Sequence changes in a nanobody against a CopG domain-containing protein

The target is a ribbon-helix-helix protein CopG domain-containing protein from Actinomycetes, and its sequence is: MPDATRLSVNINQESAAALKEITERRGISNTEAIRRAIAIYKLIEEETANGNKIQIKDGKTVREIVMLA
The starting nanobody, numbered sequentially from its first residue, is: QVQLQESGGGLEQAGDSLRLSCAASGLPAGTHSGGWFRQAPGKEREFVAYISSGGQIAYYTNSVKGRFTISRDNAKNTVYLQMNSLKPEDTAVYYCARRRSSSVLGRPGEADYWGQGTQVTVSS

Structure prediction before any mutation:
Amino acid sequence: MPDATRLSVNINQESAAALKEITERRGISNTEAIRRAIAIYKLIEEETANGNKIQIKDGKTVREIVMLA
Amino acid sequence: QVQLQESGGGLEQAGDSLRLSCAASGLPAGTHSGGWFRQAPGKEREFVAYISSGGQIAYYTNSVKGRFTISRDNAKNTVYLQMNSLKPEDTAVYYCARRRSSSVLGRPGEADYWGQGTQVTVSS
């Protein structure tokens, strides 16, 4: 018996196109892409709730990610 | 024949606020990430702020974090930069940029389209 939770969700065209691009580039399923997306989103949520900042270092420059409403 | 048009630049005093707008024509709304870059005299064009095509994620260069806010109104195909607590070092020509498919936009070479720029001058 599979130990999985089934989801049925609607996503807009932009999100669907992004999902397709990621799955094709990586050679992964929609399910695996969504699992990865949830994992990173949970990480960002927990770190920022703890008062930490998420930054991208691009050579000499630093950009800080902000999750918007 | 994509065109990006910045507006809202001007001369301000330190501590003042200013709002820049970047209206796009010739591209579908909500399909491109948006960004602002700036270039001071004698310096390279540098990243200021990014917003994803759906408006869910932004990122900012550290020197403007907490003072500048990027936003978008996809009904108007417009990206904004609210600039609060202006400093003389914010003086630059501000350029808006867009990139297809809500891709990252943190380096000038990543942009698909550019505006012509709007001057912001902040005096002490």
């Amino acid at each position: 018996m599979p130990d999985a939770t089934r989801l049925s969700v609607n996503i807009n065209q932009e999100s669907a196109a992004a999902l397709k691009e990621i799955t094709e580039r990586r050679g992964i399923s929609n399910t695996e892409a969504i699992r990865r997306a949830i994992a990173i989103y949970k990480l960002i949520e927990e770190e920022t709730a703890n008062g930490n900042k998420i930054q991208i270092k691009d050579g000499k420059t630093v950009r800080e990610i902000v999750m918007l409403a | 024949q994509v065109q990006l048009q910045e507006s809202g630049g001007g001369l301000e005093q330190a501590g003042d606020s200013l709002r820049l707008s970047c209206a796009a024509s010739g591209l579908p709304a909500g399909t491109h990430s948006g960004g602002w870059f700036r270039q001071a005299p004698g310096k390279e064009r540098e990243f200021v702020a990014y917003i994803s095509s759906g408006g869910q994620i932004a990122y900012y260069t550290n020197s403007v974090k907490g003072r500048f806010t990027i936003s978008r109104d996809n009904a108007k195909n417009t990206v904004y930069l609210q600039m609060n607590s202006l400093k003389p070092e914010d003086t630059a020509v501000y350029y808006c940029a867009r990139r297809r498919s809500s891709s990252v936009l943190g380096r000038p070479g990543e942009a698909d389209y550019w505006g012509q720029g709007t001057q912001v001058t902040v005096s002490s």
Structures and outcomes here are both computed: each effect is read from a structure prediction model's score for the interface, and no experiment has confirmed any of them.

The first candidate carries two replacements in CDR2, I57N and A58R, made in the starting nanobody, which serves as the first parent. In the parent, I57 packs against the target's M67, while A58 shares a backbone-to-backbone hydrogen bond with the target's V66 and rests on its L68. The pair is predicted to impair binding severely, and the parent is kept. The model no longer settles on a placement for either residue. A polar asparagine and a large, charged arginine probably suit this hydrophobic stretch of the target poorly, though the two effects cannot be separated.

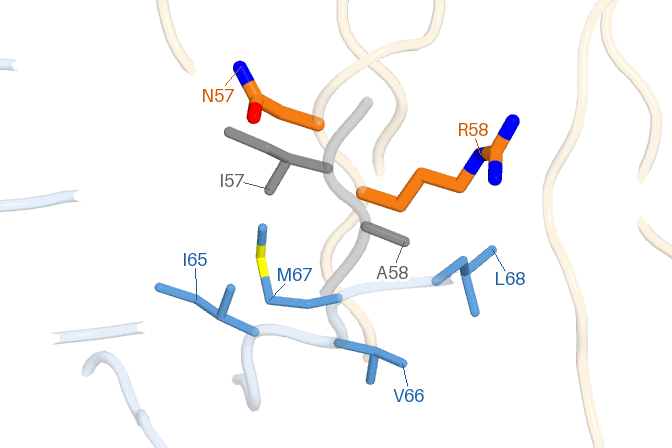
Close-up of I57N and A58R near the target's I65, V66, M67 and L68 (blue), with the old side chains in gray and the new ones in orange. Dashes in these pictures mark polar contacts in a single prediction; the text counts only contacts that most of the models share.

The next candidate makes a single replacement, Y59F, also in CDR2. The tyrosine lies against the target's R63 and I65. Removing its hydroxyl group is predicted to impair binding by a large margin, so the parent stands. The modelled position of F59 is uncertain. The contacts do not explain so large a loss, since the parent shows no hydrogen bond from Y59 to the target.

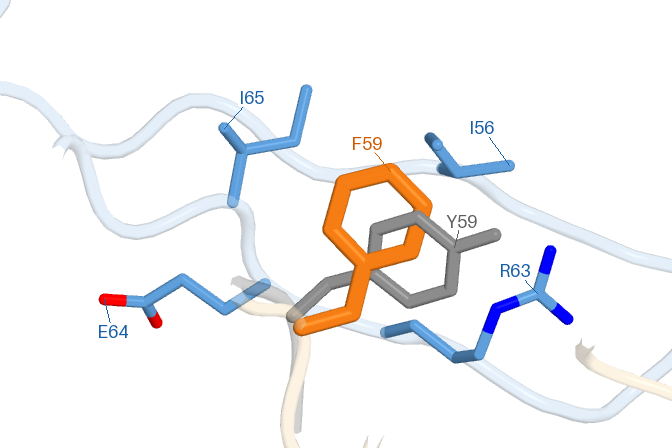
Close-up of Y59F with the target's I56, R63, E64 and I65.

Q56L and I57M come together in the following candidate. Q56 forms a backbone-to-backbone hydrogen bond with the target's L68, and I57 covers M67. By the score the candidate is plainly inferior, and the parent remains. Neither new residue has a reliable placement. Both replacements are hydrophobic, so a loss of hydrophobic character at position 57 is not the cause, and the contacts leave the reason open.

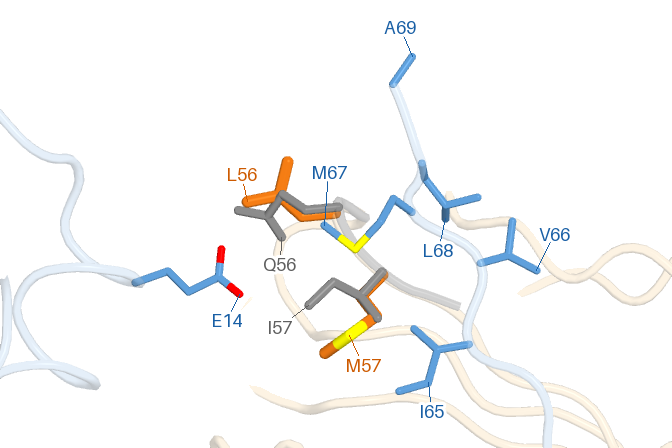
Close-up of Q56L and I57M with the target's E14, I65, V66, M67, L68 and A69.

Another candidate combines S53A and Y59S, both in CDR2. S53 makes a hydrogen bond to the target's E14, a helix residue, and Y59 again lies on R63 and I65. Together the replacements are predicted to improve binding, and this candidate becomes the parent. A53 now packs against E14 without the hydrogen bond, while S59 keeps its contact with I65 but loses R63. The listed contacts shrink rather than grow, so they do not account for the gain, and neither replacement can be credited alone.

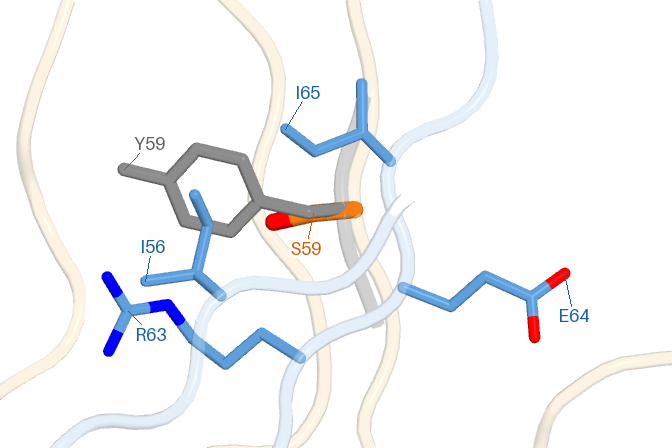
Close-up of Y59S with the target's I56, R63, E64 and I65.

In the new parent, G55 comes only marginally close to the target's L68. The replacement G55L puts a large hydrophobic side chain at this point of CDR2. The score is essentially unchanged, and the parent is retained. L55 reaches the target's helix at E14, S15 and A18, the backbone of G54 forms a hydrogen bond to N12, and the binder's N62 forms one to Q55. Meanwhile A53 loses its contact with E14. The new contacts may be offset by that loss, or may simply be worth little.

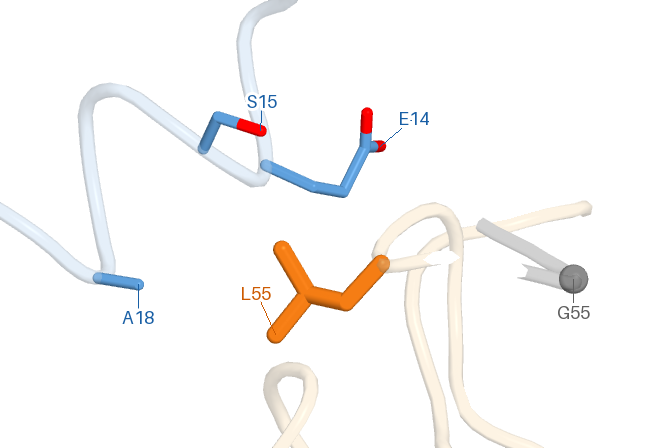
Close-up of G55L with the target's E14, S15 and A18, the old binder laid onto the new pose.

A58F is paired with S102T in CDR3. A58 holds the backbone hydrogen bond to the target's V66 and touches L68, whereas S102 has only slight contact with E14. This candidate is predicted to impair binding, and the parent does not change. F58 keeps the backbone bond and packs on both V66 and L68, and T102 packs on E14 and A18. However, I51 loses L68 and I57 loses M67. The bulk of the phenylalanine may push these neighbors away, although S102T could also contribute.

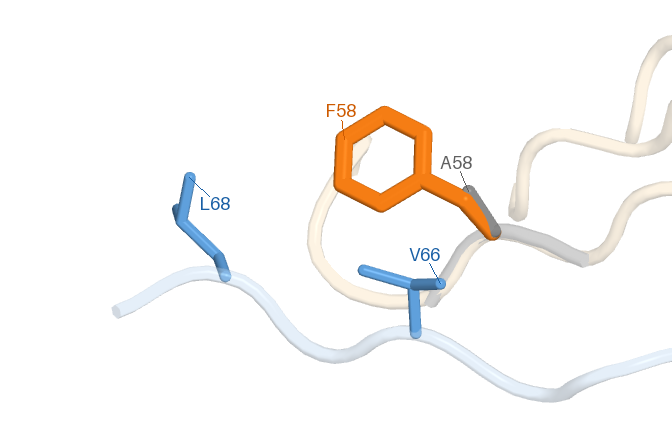
Close-up of A58F with the target's V66 and L68.

S59N and G106W are tried next. S59 rests on the target's I65, and G106, in CDR3, has little contact with R63. The outcome is far inferior to the parent, which stays in place. N59 hydrogen-bonds to R63 and packs on it, and its side chain also bonds to the backbone of E64. The backbone of W106 forms a hydrogen bond to R63, and the binder's L105 gains contact with I56 and R63. With so many contacts added, the contact list does not explain the loss, and it cannot be assigned to either replacement.

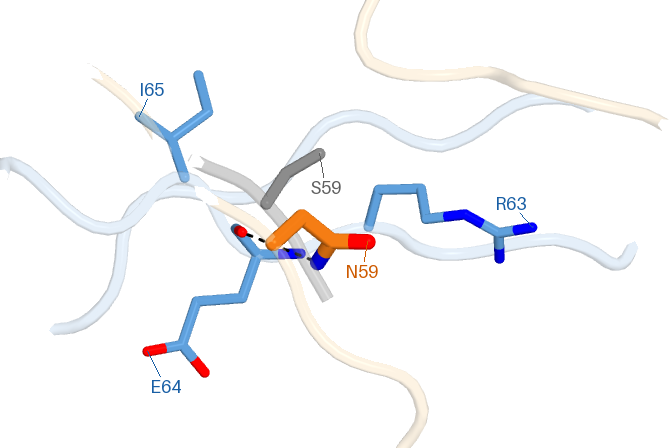
Close-up of S59N with the target's R63, E64 and I65.

Two CDR2 positions change in the candidate with G54H and S59Y. The backbone of G54 donates or accepts a hydrogen bond with the target's E14, and S59 touches I65. Binding is predicted to be much weaker, and the parent is not replaced. H54 packs on E14 but no longer shows the backbone bond, Y59 covers R63 and I65 as the starting tyrosine did, and N62 gains a backbone-to-backbone bond with V62. Losing the bond at position 54 may matter, but the pair leaves this unproven.

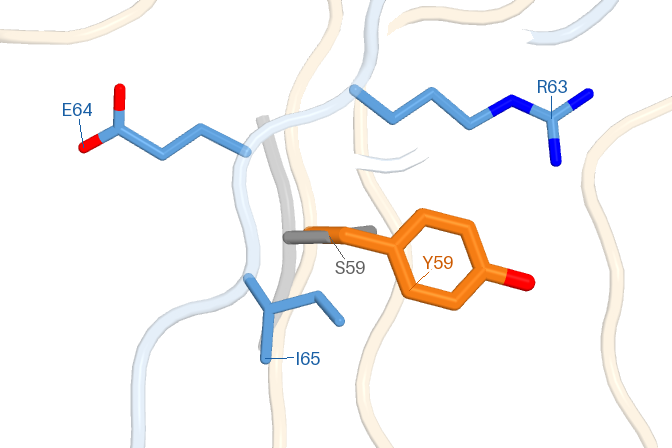
Close-up of S59Y with the target's R63, E64 and I65.

The candidate with Q56S and R107I changes one residue in CDR2 and one in CDR3. Q56 bonds backbone to backbone with the target's L68, and R107 packs on D58 and forms a salt bridge with it. The score falls far below that of the parent, which is kept. S56 preserves the backbone bond, while I107 scarcely meets D58. An uncharged isoleucine cannot pair with the aspartate, which probably accounts for part of the loss.

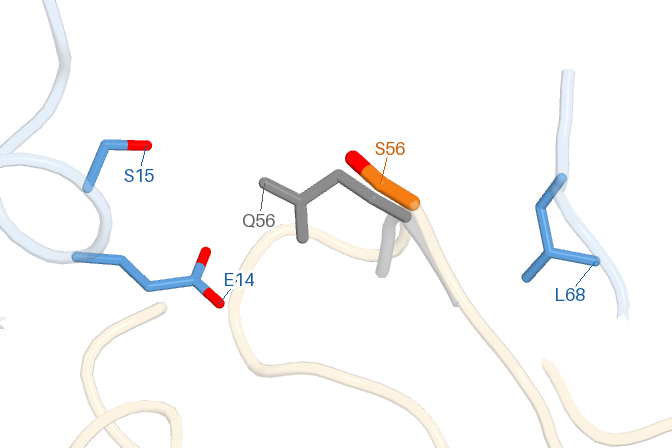
Close-up of Q56S with the target's E14, S15 and L68.

S59E is combined with S101G. S59 touches the target's I65, and S101, in CDR3, has no steady contact with the target. The candidate is superior by the score and becomes the parent. E59 packs on both R63 and I65 and forms a salt bridge with R63, while G101 still has no steady contact. The opposite charges of E59 and R63 offer a likely reason, but S101G was not tested apart from it.

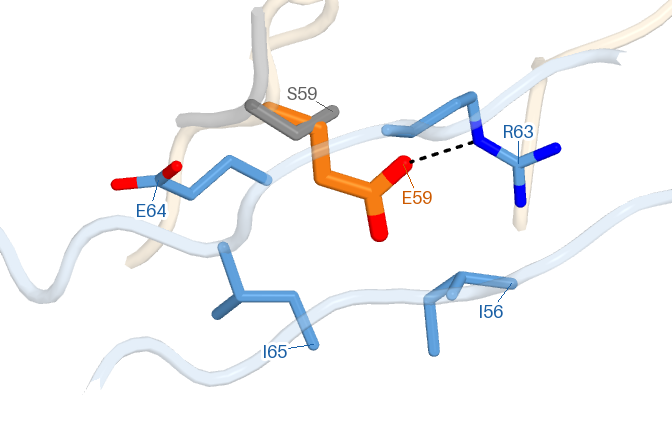
Close-up of S59E with the target's I56, R63, E64 and I65.

E59P then replaces that glutamate alone, removing a side chain that holds the salt bridge to the target's R63 and packs on R63 and I65. The result is far inferior, so E59 remains in the parent. P59 still packs on both target residues, but the salt bridge is gone. The missing charge probably contributes. It may not be the whole cause, since the uncharged S59 served in an earlier parent.

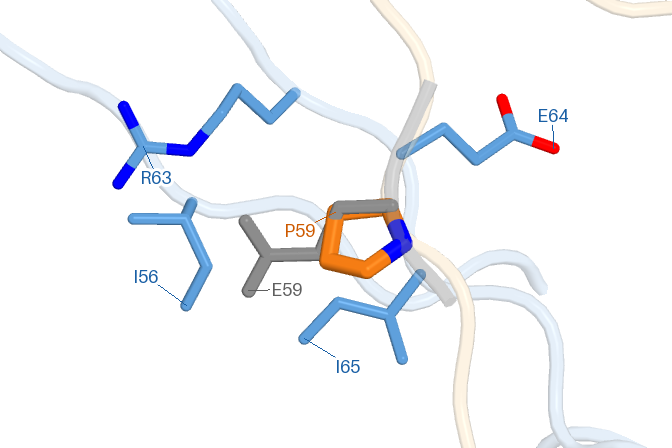
Close-up of E59P with the target's I56, R63, E64 and I65.

R107Y is a single replacement in CDR3, at the arginine that packs on the target's D58 and forms a salt bridge with it. It is predicted to impair binding, and the parent holds. Y107 keeps the packing and makes a hydrogen bond to D58, while E59 loses its packing on R63. A neutral tyrosine probably compensates the aspartate's charge less well than arginine does.

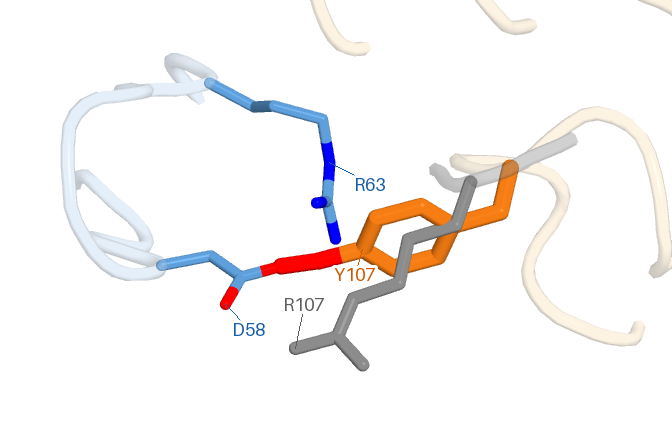
Close-up of R107Y with the target's D58 and R63.

At position 102 in CDR3, the parent's serine now packs on the target's E14 and hydrogen-bonds to it. The replacement S102E places a second acidic side chain beside that glutamate. It is predicted to improve binding, and the candidate becomes the parent. E102 packs on E14 without the hydrogen bond, and T31 in CDR1 gains contact with E14, while A53 loses E14 and E59 loses its packing on R63. Like charges would normally repel, so the contacts do not explain this gain.

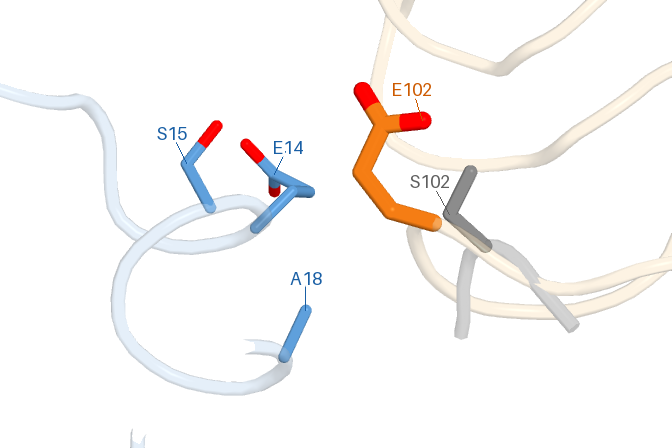
Close-up of S102E with the target's E14, S15 and A18.

R107V returns to the arginine that packs on and forms a salt bridge with the target's D58. The candidate is inferior by the score, and R107 stays in the parent. V107 makes almost no contact with D58. Valine is hydrophobic and uncharged, so it probably leaves the aspartate without a partner.

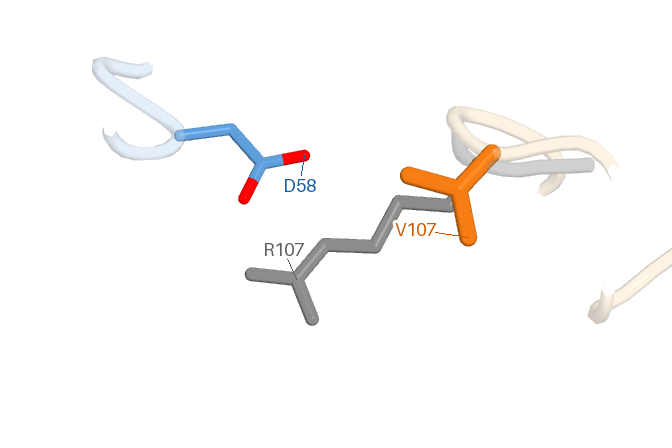
Close-up of R107V with the target's D58.

R107T tests a small polar side chain at the same place, again in exchange for the arginine's packing and salt bridge with D58. Here too binding is predicted to be weaker, and the parent is unchanged. T107 hardly approaches D58, although N62 gains a backbone-to-backbone hydrogen bond with the target's V62. Polarity without a positive charge seems not to be enough.

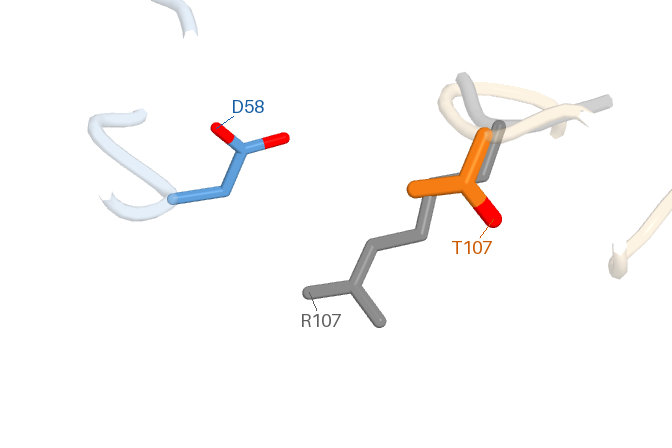
Close-up of R107T with the target's D58.

I57F joins G101D in another candidate. I57 packs on the target's M67, and G101 lies only at the margin of E14. The pair is predicted to impair binding severely, and the parent is retained. Neither new residue is placed with confidence. Phenylalanine is hydrophobic like isoleucine but bulkier, and aspartate adds a charge; the contacts do not show which change does the harm.

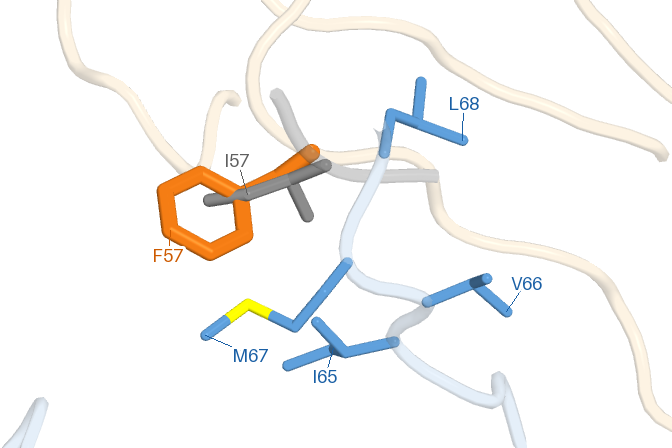
Close-up of I57F with the target's I65, V66, M67 and L68.

A58P is paired with R107Y. A58 has its backbone bond to the target's V66 and its contact with L68, and R107 has its salt bridge with D58. The candidate is far inferior, leaving the parent as it was. No dependable placement emerges for either residue. R107Y alone gave a smaller loss in an earlier parent, so A58P probably adds to the damage.

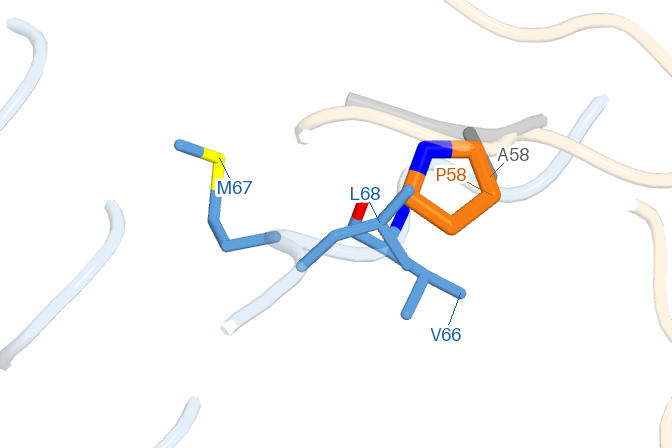
Close-up of A58P with the target's V66, M67 and L68, the variant laid onto the earlier design's pose.

T31I and A58N change CDR1 and CDR2 together. T31 packs on the target's E14, and A58 again bonds to V66 and touches L68. Binding is predicted to be far weaker, and the parent survives. The model commits to no position for I31 or N58. The larger, polar asparagine is probably a poor match for L68, but T31I may share the blame.

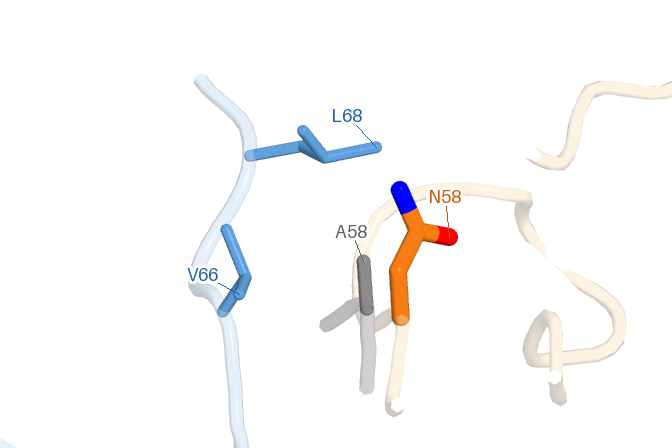
Close-up of A58N with the target's V66 and L68.

The best design overall is therefore the parent that gained S102E. It differs from the starting nanobody by S53A, Y59E, S101G and S102E, is predicted to be far superior to it, and has a confidently modelled interface. Its sequence is: QVQLQESGGGLEQAGDSLRLSCAASGLPAGTHSGGWFRQAPGKEREFVAYISAGGQIAEYTNSVKGRFTISRDNAKNTVYLQMNSLKPEDTAVYYCARRRGESVLGRPGEADYWGQGTQVTVSS

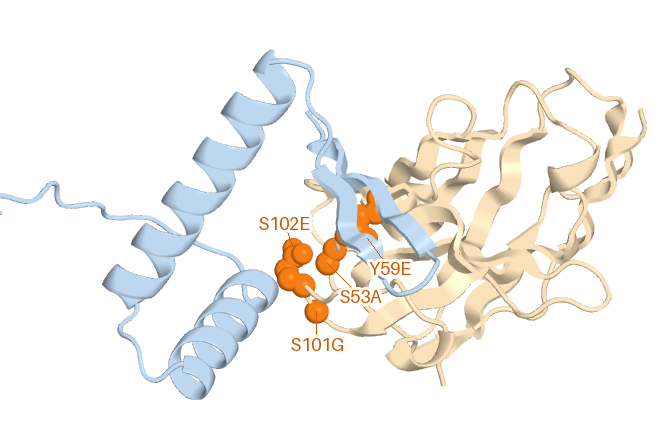
The whole final complex, with the target in pale blue, the binder in pale orange and the side chains that differ from the start as orange spheres.

For this target, the predictions favor a binder whose CDR2 lies along the strand and the loop after it, from R63 to L68. Position 58 appears to need a small side chain: alanine keeps the backbone bond to V66 and the contact with L68, and every candidate with arginine, phenylalanine, proline or asparagine there is inferior, though each carried a second replacement. Isoleucine at 57, against M67, is likewise best kept, with the same doubt. Position 59 favors an acidic side chain facing R63. Serine is tolerated there, whereas phenylalanine and proline, each tested alone, are strongly disfavored. The clearest lesson is at position 107, where arginine pairs with D58, and tyrosine, valine and threonine are each inferior on their own. Near E14, glutamate at 102 is favored for reasons the contacts do not reveal, and leucine at 55 adds contacts without benefit. The predictions therefore advise against bulk or polarity at 58 and against giving up the charges at 59 and 107, and they warn that a longer list of contacts does not by itself mean a better score.